The target was a Phage-Barnase-EndoU-ColicinE5/D-RelE like nuclease 2 domain-containing protein from Candidatus Nomurabacteria, with this sequence: MTSMFDSKNCCLITKNYNGKPTVFTKKQFDLKSKQRPELREKGILDRIKATVEKPSFIYEDYTDRKNRFAYYLYEYKINGKIRYMKVVLVYKKNYLFIITAFRPDYVKERNKTKLLYGTDIE

The starting design was a 67-residue minibinder: DKNKSPDERALDRALPRFIAAVKEAAKNGGKFEFTTDGITVPGTVDKSKSMDDHFYVLLLALAAANQ

Folding the sequences together gives this model.
């Protein structure tokens, strides 16, 4: 009955920094919002969109270094600690699928996987 | 995570059929209909655009279609 492409159930359809179609479905958003309180913040979809469109840097993700990527966008610095928005995407041939988004405590991939885009400032 | 969501699976199933539809339509006047999950949308091949761009238009059309 329910299509993933009902307009009321698609949270974000955009293009990444390279012009690849990128989608975050409502069902995926709802699933992950149970685990990630950031996804319930007002304006979070605009922050996710900005991260996909103009990331500060991109790392390969550990769990599938070939197909999953972690996009980071610098947001602010508080008490000497840099805060980022992180969006994890799966790369497909002709589109990207957003798995989750949150504000991590640190850049988990730093010095552990390949930096694919941009500059990571510690 | 090894498990795909139903939405990701639906897109993964649709993509190769969509690519085939675009390629076939390009031979035959550039117009087609594409059906997935019970939703049919029209499509038009634009030879100046990439397959990525055609898929983006599909995503917008499917999101606009009402269940």

Two binder helices lay across the target's strands and loops. The first faced the target's Lys92, Tyr95 and Phe97, and the second its Ile13, Lys15, Lys20 and Pro21. Every structure and every effect on binding here was computed, and none was measured.

Our first trial put leucine in place of Ile19 and isoleucine in place of Leu60. Ile19 had grazed the target's Asn94, and Leu60 had rested on its Ile13. For this variant, the predicted strength of binding shrank. No reliable pose emerged. Both substitutions only moved a branch point, so shape may have mattered, but their effects could not be separated.

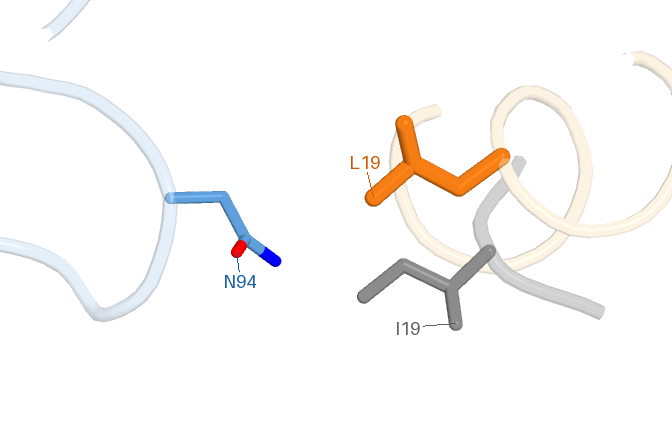
Leucine in place of Ile19 near the target's Asn94, with the old side chain gray, the new one orange and target residues blue. Dashes in these pictures mark polar contacts in a single prediction; the text goes by what most predictions agree on, which may be fewer bonds.

Next came leucine in place of Tyr56, whose ring lay against the target's Ile13, Thr14, Lys15 and Pro21. Predicted binding went down against the working design, still our starting sequence. The variant found no convincing position, perhaps because leucine could not cover that broad patch.

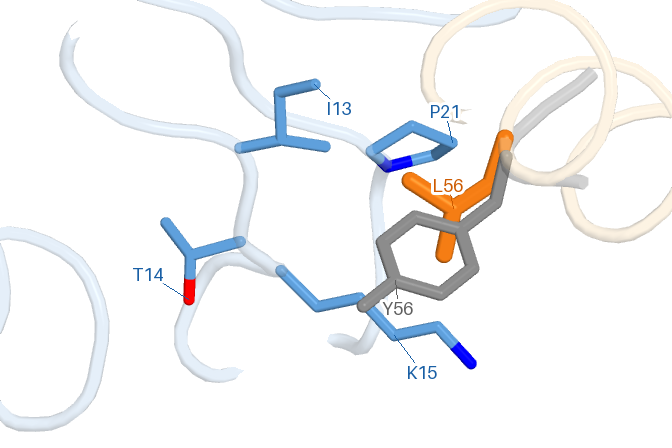
Leucine in place of Tyr56, overlaid on the earlier pose, with the target's Ile13, Thr14, Lys15 and Pro21.

We then tried phenylalanine in place of the same Tyr56. Affinity was estimated to be lower than the working design's, and the pose was uncertain. A ring alone apparently did not suffice, although the contacts showed no hydrogen bond to explain a need for the hydroxyl.

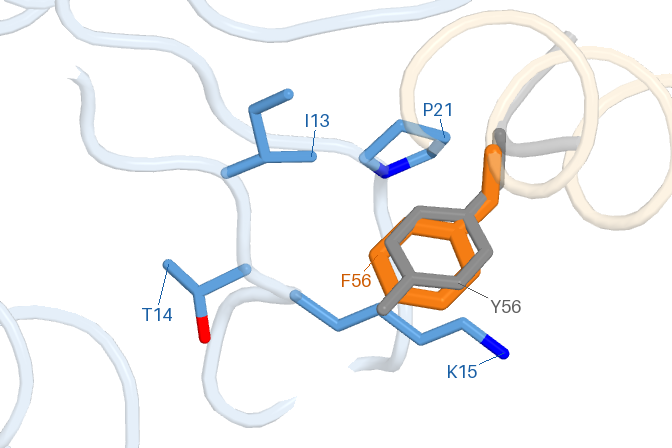
Phenylalanine in place of Tyr56, with the target's Ile13, Thr14, Lys15 and Pro21.

The following trial paired glutamate in place of Asp12 with leucine in place of Ala65. Asp12 had leaned on the target's Lys92, formed a salt bridge with it and hydrogen-bonded to its Tyr95, while Ala65 had no lasting target contact. With these substitutions, modelled binding appeared diminished, and no dependable pose remained. The longer acid may have misplaced its charge, but the leucine could equally have been responsible.

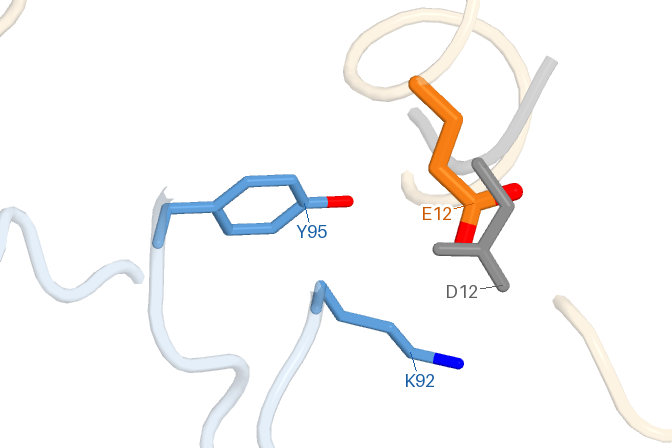
Glutamate in place of Asp12, with the target's Lys92 and Tyr95.

In the second helix, we put tryptophan in place of Asp53 and glutamate in place of Phe55. The aspartate had paired with the target's Lys15, and the phenylalanine had lain against its Tyr95. One would have expected this variant to bind more weakly than the working design. Its placement was unresolved, and losing either the charge pair or the aromatic contact could have been the cause.

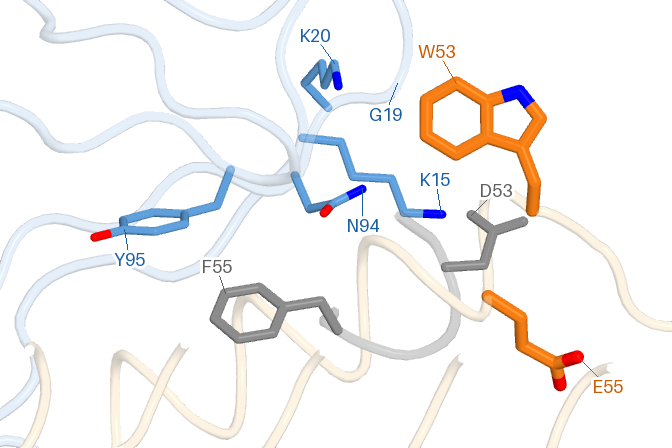
Tryptophan in place of Asp53 and glutamate in place of Phe55, overlaid on the earlier pose near the target's Lys15 and Tyr95.

Then came glutamine in place of Leu15, which touched the target's Asn94 and Tyr95, with valine in place of Leu59, which touched its Ile13. The computed effect was unfavorable for binding, and no trustworthy pose was found. One side chain became polar and the other shorter, so either may have thinned the hydrophobic contact.

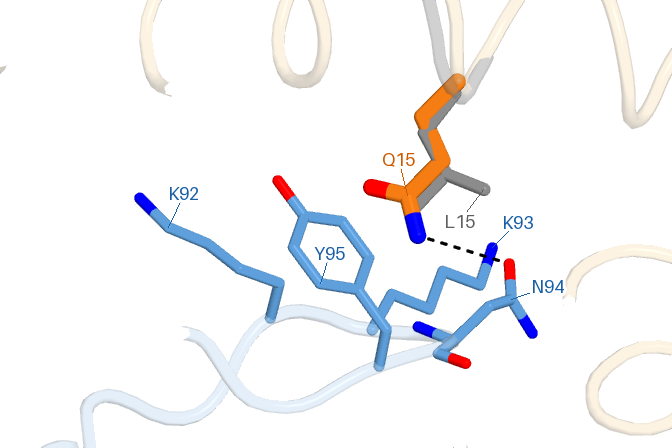
Glutamine in place of Leu15, beside the target's Asn94 and Tyr95.

We next put methionine in place of Ala14, a first-helix residue with no consistent target contact. The predicted strength of binding grew, and this became the working design. Methionine made no lasting contact either, though the binder's Asp52 shifted its packing from the target's Lys20 to Asn94. The contacts did not clearly explain the gain, which may have been indirect.

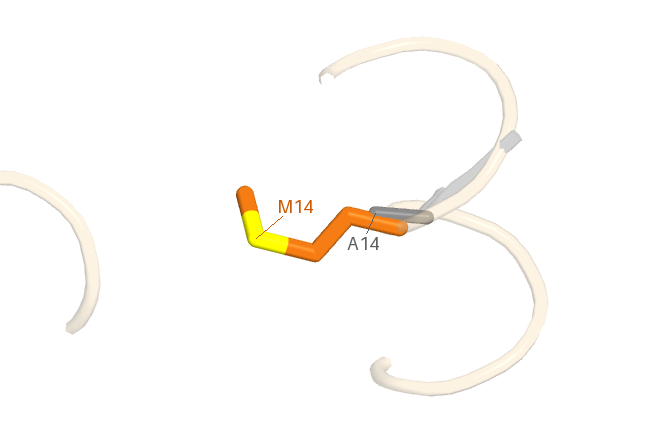
Methionine in place of Ala14, with no target residue close enough to draw.

On that background came isoleucine in place of Asp52. The aspartate had formed a salt bridge with the target's Lys20, touched its Pro21 and Asn94, and hydrogen-bonded to that asparagine. Predicted binding fell far below the working design's, with no settled pose. A hydrocarbon side chain could supply neither polar interaction, which probably explained the loss.

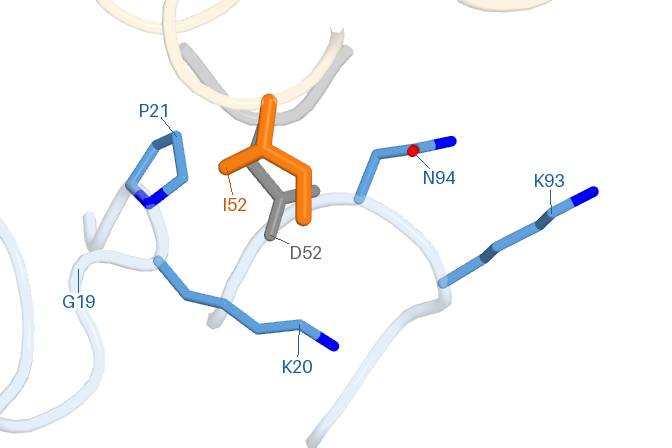
Isoleucine in place of Asp52, near the target's Lys20, Pro21 and Asn94.

Another trial put leucine in place of Arg13, which had no regular partner on the target. Affinity was estimated to be lower than the working design's. Leucine found no partner either, so the contacts left this result unexplained.

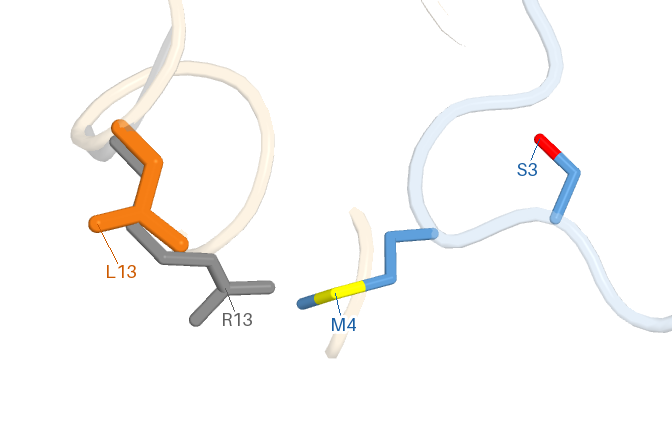
Leucine in place of Arg13, with the target's Ser3 and Met4.

In the loop before the first helix, we put methionine in place of Lys4 and proline in place of Ser5. Lys4 had sat near the like-charged Lys92 of the target, and Ser5 by now only brushed its Gln28 and Phe97. With this pair, modelled binding appeared greatly enhanced, and both were carried forward.

Met4 just grazed the target's Lys92, while Pro5 nestled against its Gln28, Phe97 and Ile99. The binder's Glu8 also gained a backbone hydrogen bond to the target's Tyr95. Relief of charge repulsion and the fit of a rigid, nonpolar ring were both plausible reasons, but neither was tested alone.

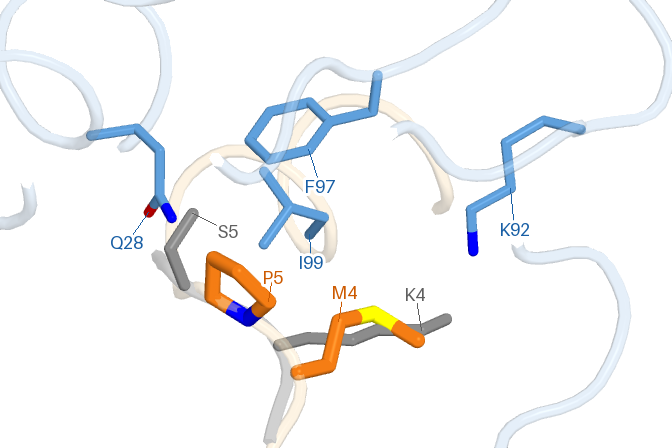
Methionine in place of Lys4 and proline in place of Ser5, with the target's Gln28, Lys92, Phe97 and Ile99.

We followed with phenylalanine in place of Ala10 and tryptophan in place of Asp12. Ala10 had touched the target's Met4 and Phe5, and Asp12 still held its Lys92 and Tyr95. One would have expected this variant to bind far more weakly than the working design. No credible pose emerged, possibly through crowding at either position or loss of the aspartate's polar bonds.

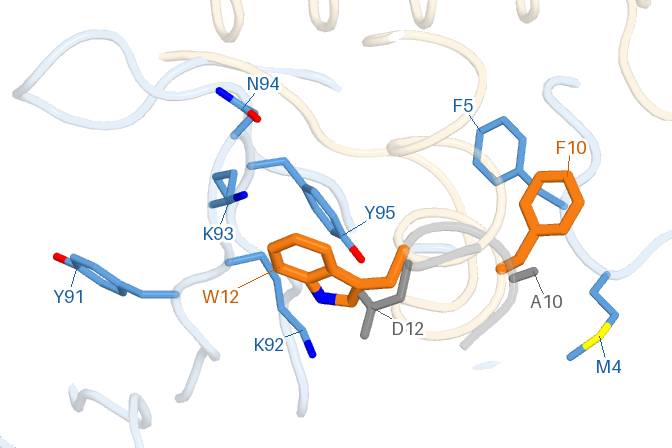
Phenylalanine in place of Ala10 and tryptophan in place of Asp12, overlaid on the earlier pose near the target's Met4, Phe5, Lys92 and Tyr95.

Next was asparagine in place of Leu11, which sat among the target's Phe5, Tyr95 and Phe97. The computed effect was strongly unfavorable for binding, and the pose was undetermined. A small polar amide was probably a poor match for those aromatic rings.

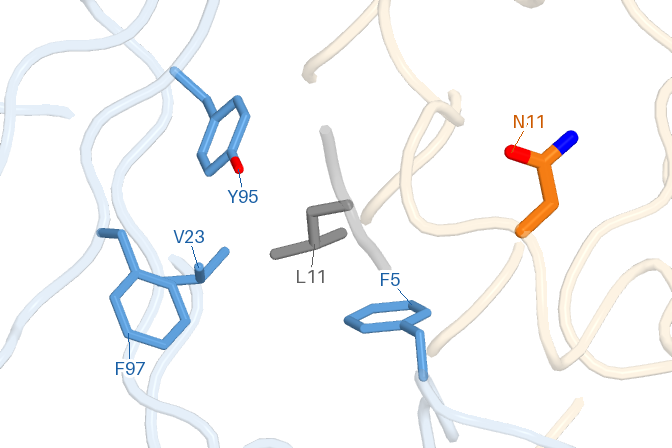
Asparagine in place of Leu11, overlaid on the earlier pose, with the target's Phe5, Val23, Tyr95 and Phe97.

We then put glutamate in place of Asp52, the partner of the target's Lys20, Pro21 and Asn94. The predicted strength of binding shrank. Glutamate touched the same residues and kept the salt bridge, but the hydrogen bond to the target's Asn94 disappeared, as did the contact between that asparagine and the binder's Met51. Length seemed to matter as well as charge.

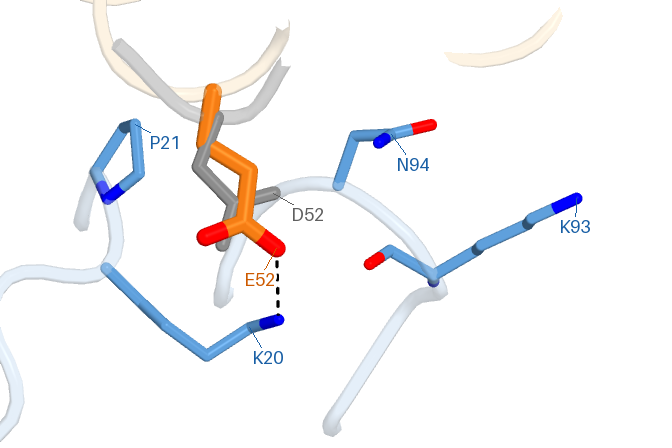
Glutamate in place of Asp52, with the target's Lys20, Pro21 and Asn94.

Then came phenylalanine in place of Leu15, which rested on the target's Asn94 and Tyr95. Predicted binding dropped sharply against the working design. The ring kept only the Asn94 contact. The binder's Asp12 and Met51 lost their packing against the target's Lys92 and Asn94 respectively, and the binder's Asp37 came near the target's like-charged Asp6. The bulkier residue may have nudged the whole binder out of position.

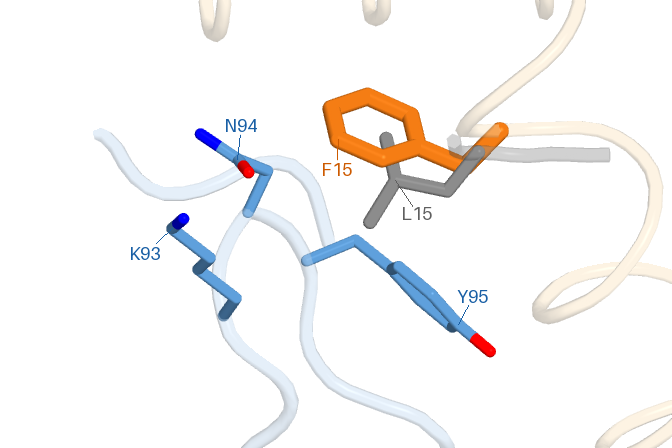
Phenylalanine in place of Leu15, with the target's Lys93, Asn94 and Tyr95.

We also tried phenylalanine in place of Asp12, with its bonds to the target's Lys92 and Tyr95. Affinity was estimated to be far lower than the working design's, and no firm pose was found. This substitution stood alone, so it suggested more directly that a short acid suited the position better than a ring.

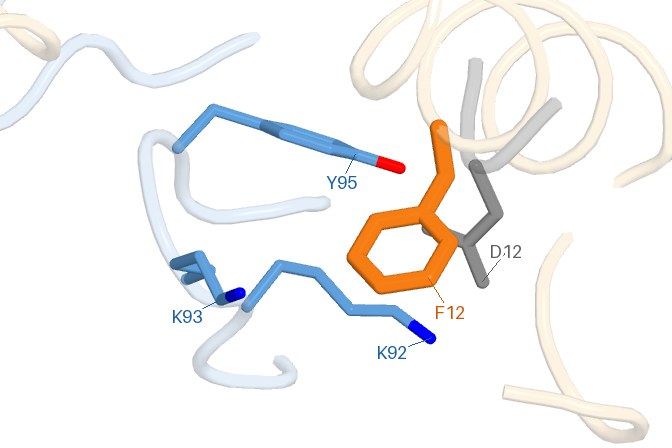
Phenylalanine in place of Asp12, overlaid on the earlier pose, with the target's Lys92, Lys93 and Tyr95.

The next trial put serine in place of Asp7, which had hydrogen-bonded to the target's Thr25 and lain against its Thr25, Lys27 and Phe97. With serine there, modelled binding appeared enhanced, and we kept it in the working design.

Serine preserved the hydrogen bond and touched the target's Ser7 and Thr25. The binder's Ala10, Leu11 and Met14 all gained contact with the target's Lys8, while Ala10, Leu11 and Met51 left the target's Met4, Phe5 and Asn94 respectively. The smaller side chain may have let the first helix and the target settle together differently.

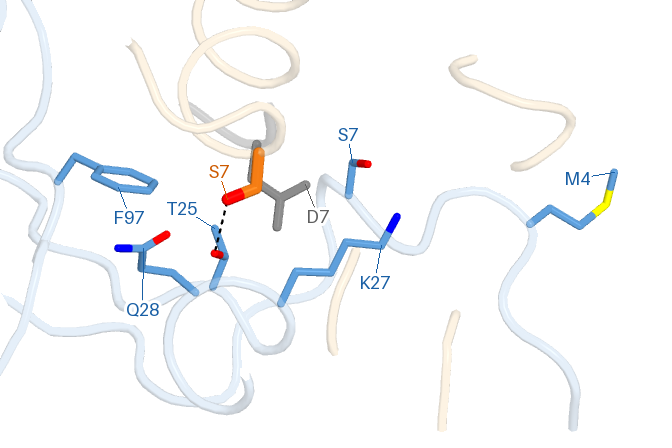
Serine in place of Asp7, near the target's Ser7, Thr25, Lys27 and Phe97.

After that came tryptophan in place of Leu11, now lying against the target's Lys8, Tyr95 and Phe97. One would have expected this variant to bind much more weakly than the working design. It had no reliable placement. Together with the asparagine result, this suggested a hydrophobic space of limited size.

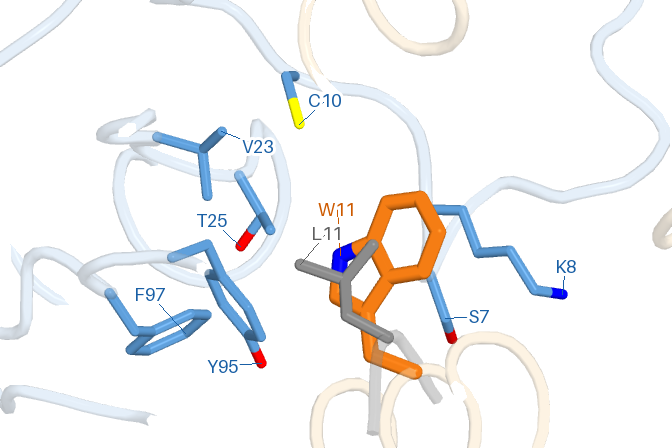
Tryptophan in place of Leu11, overlaid on the earlier pose near the target's Lys8, Tyr95 and Phe97.

We put phenylalanine in place of Asp52, still bonded to the target's Lys20 and Asn94. The computed effect was strongly unfavorable for binding. The ring touched the target's Lys20, Pro21 and Asn94 but made neither the salt bridge nor the hydrogen bond. As the isoleucine and glutamate results had suggested, filling the space was apparently not enough.

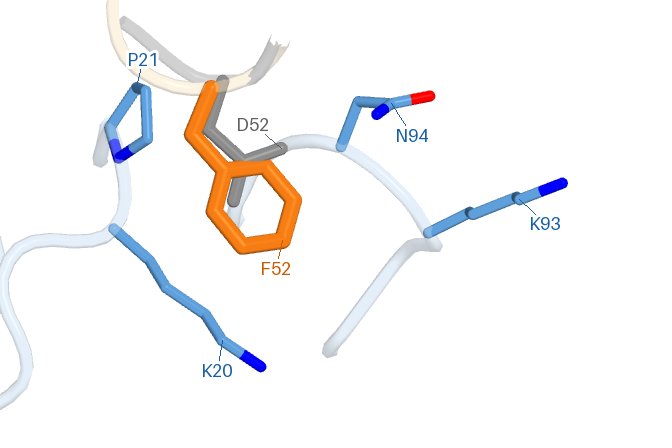
Phenylalanine in place of Asp52, with the target's Lys20, Pro21 and Asn94.

Then came arginine in place of Ala10, which touched the target's Lys8. The predicted strength of binding shrank. Arginine lay against the target's Ser7 instead, perhaps because a long, positive side chain was poorly accommodated beside a lysine.

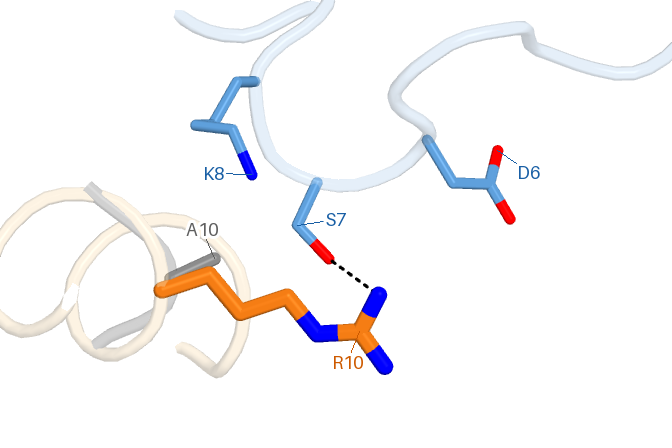
Arginine in place of Ala10, with the target's Asp6, Ser7 and Lys8.

The best design therefore carried methionine in place of Lys4, proline in place of Ser5, serine in place of Asp7 and methionine in place of Ala14. It was predicted to bind far better than the start, with a confidently modelled interface, and its sequence was: DKNMPPSERALDRMLPRFIAAVKEAAKNGGKFEFTTDGITVPGTVDKSKSMDDHFYVLLLALAAANQ

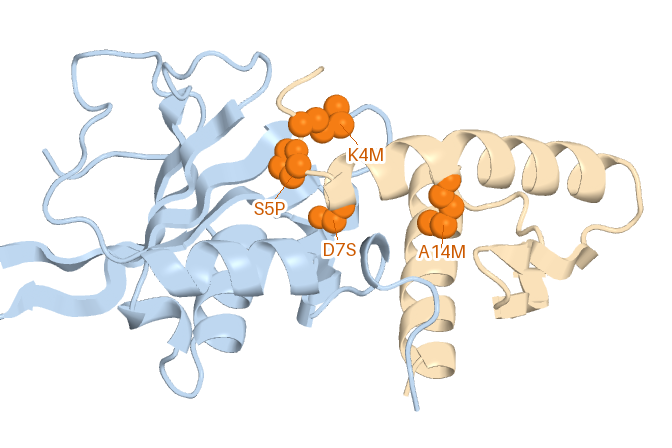
The final complex, with the target pale blue, the binder pale orange and side chains that differ from the start as orange spheres.

So what did this target want? Its site was rich in lysines, and the predictions favored acids facing them. The clearest cases were binder Asp12, bonded to the target's Lys92 and Tyr95, and Asp52, bonded to its Lys20 and Asn94. Binder Glu8, Asp37 and Asp53 also formed salt bridges, though none was tested alone.

Alongside these charges, the predictions favored close-fitting side chains on the binder: leucines at 11 and 15 against the target's Tyr95, and tyrosine at 56 over the patch around its Ile13 and Pro21. Around the first helix, they favored methionine and proline together at 4 and 5, a small hydrogen-bonding serine at 7, alanine at 10 and methionine at 14.

They argued against hydrophobic replacements for Asp12 or Asp52, a longer acid at 52, bulky rings at 11 or 15, a polar amide at 11, and probably positive charge beside the target's lysines.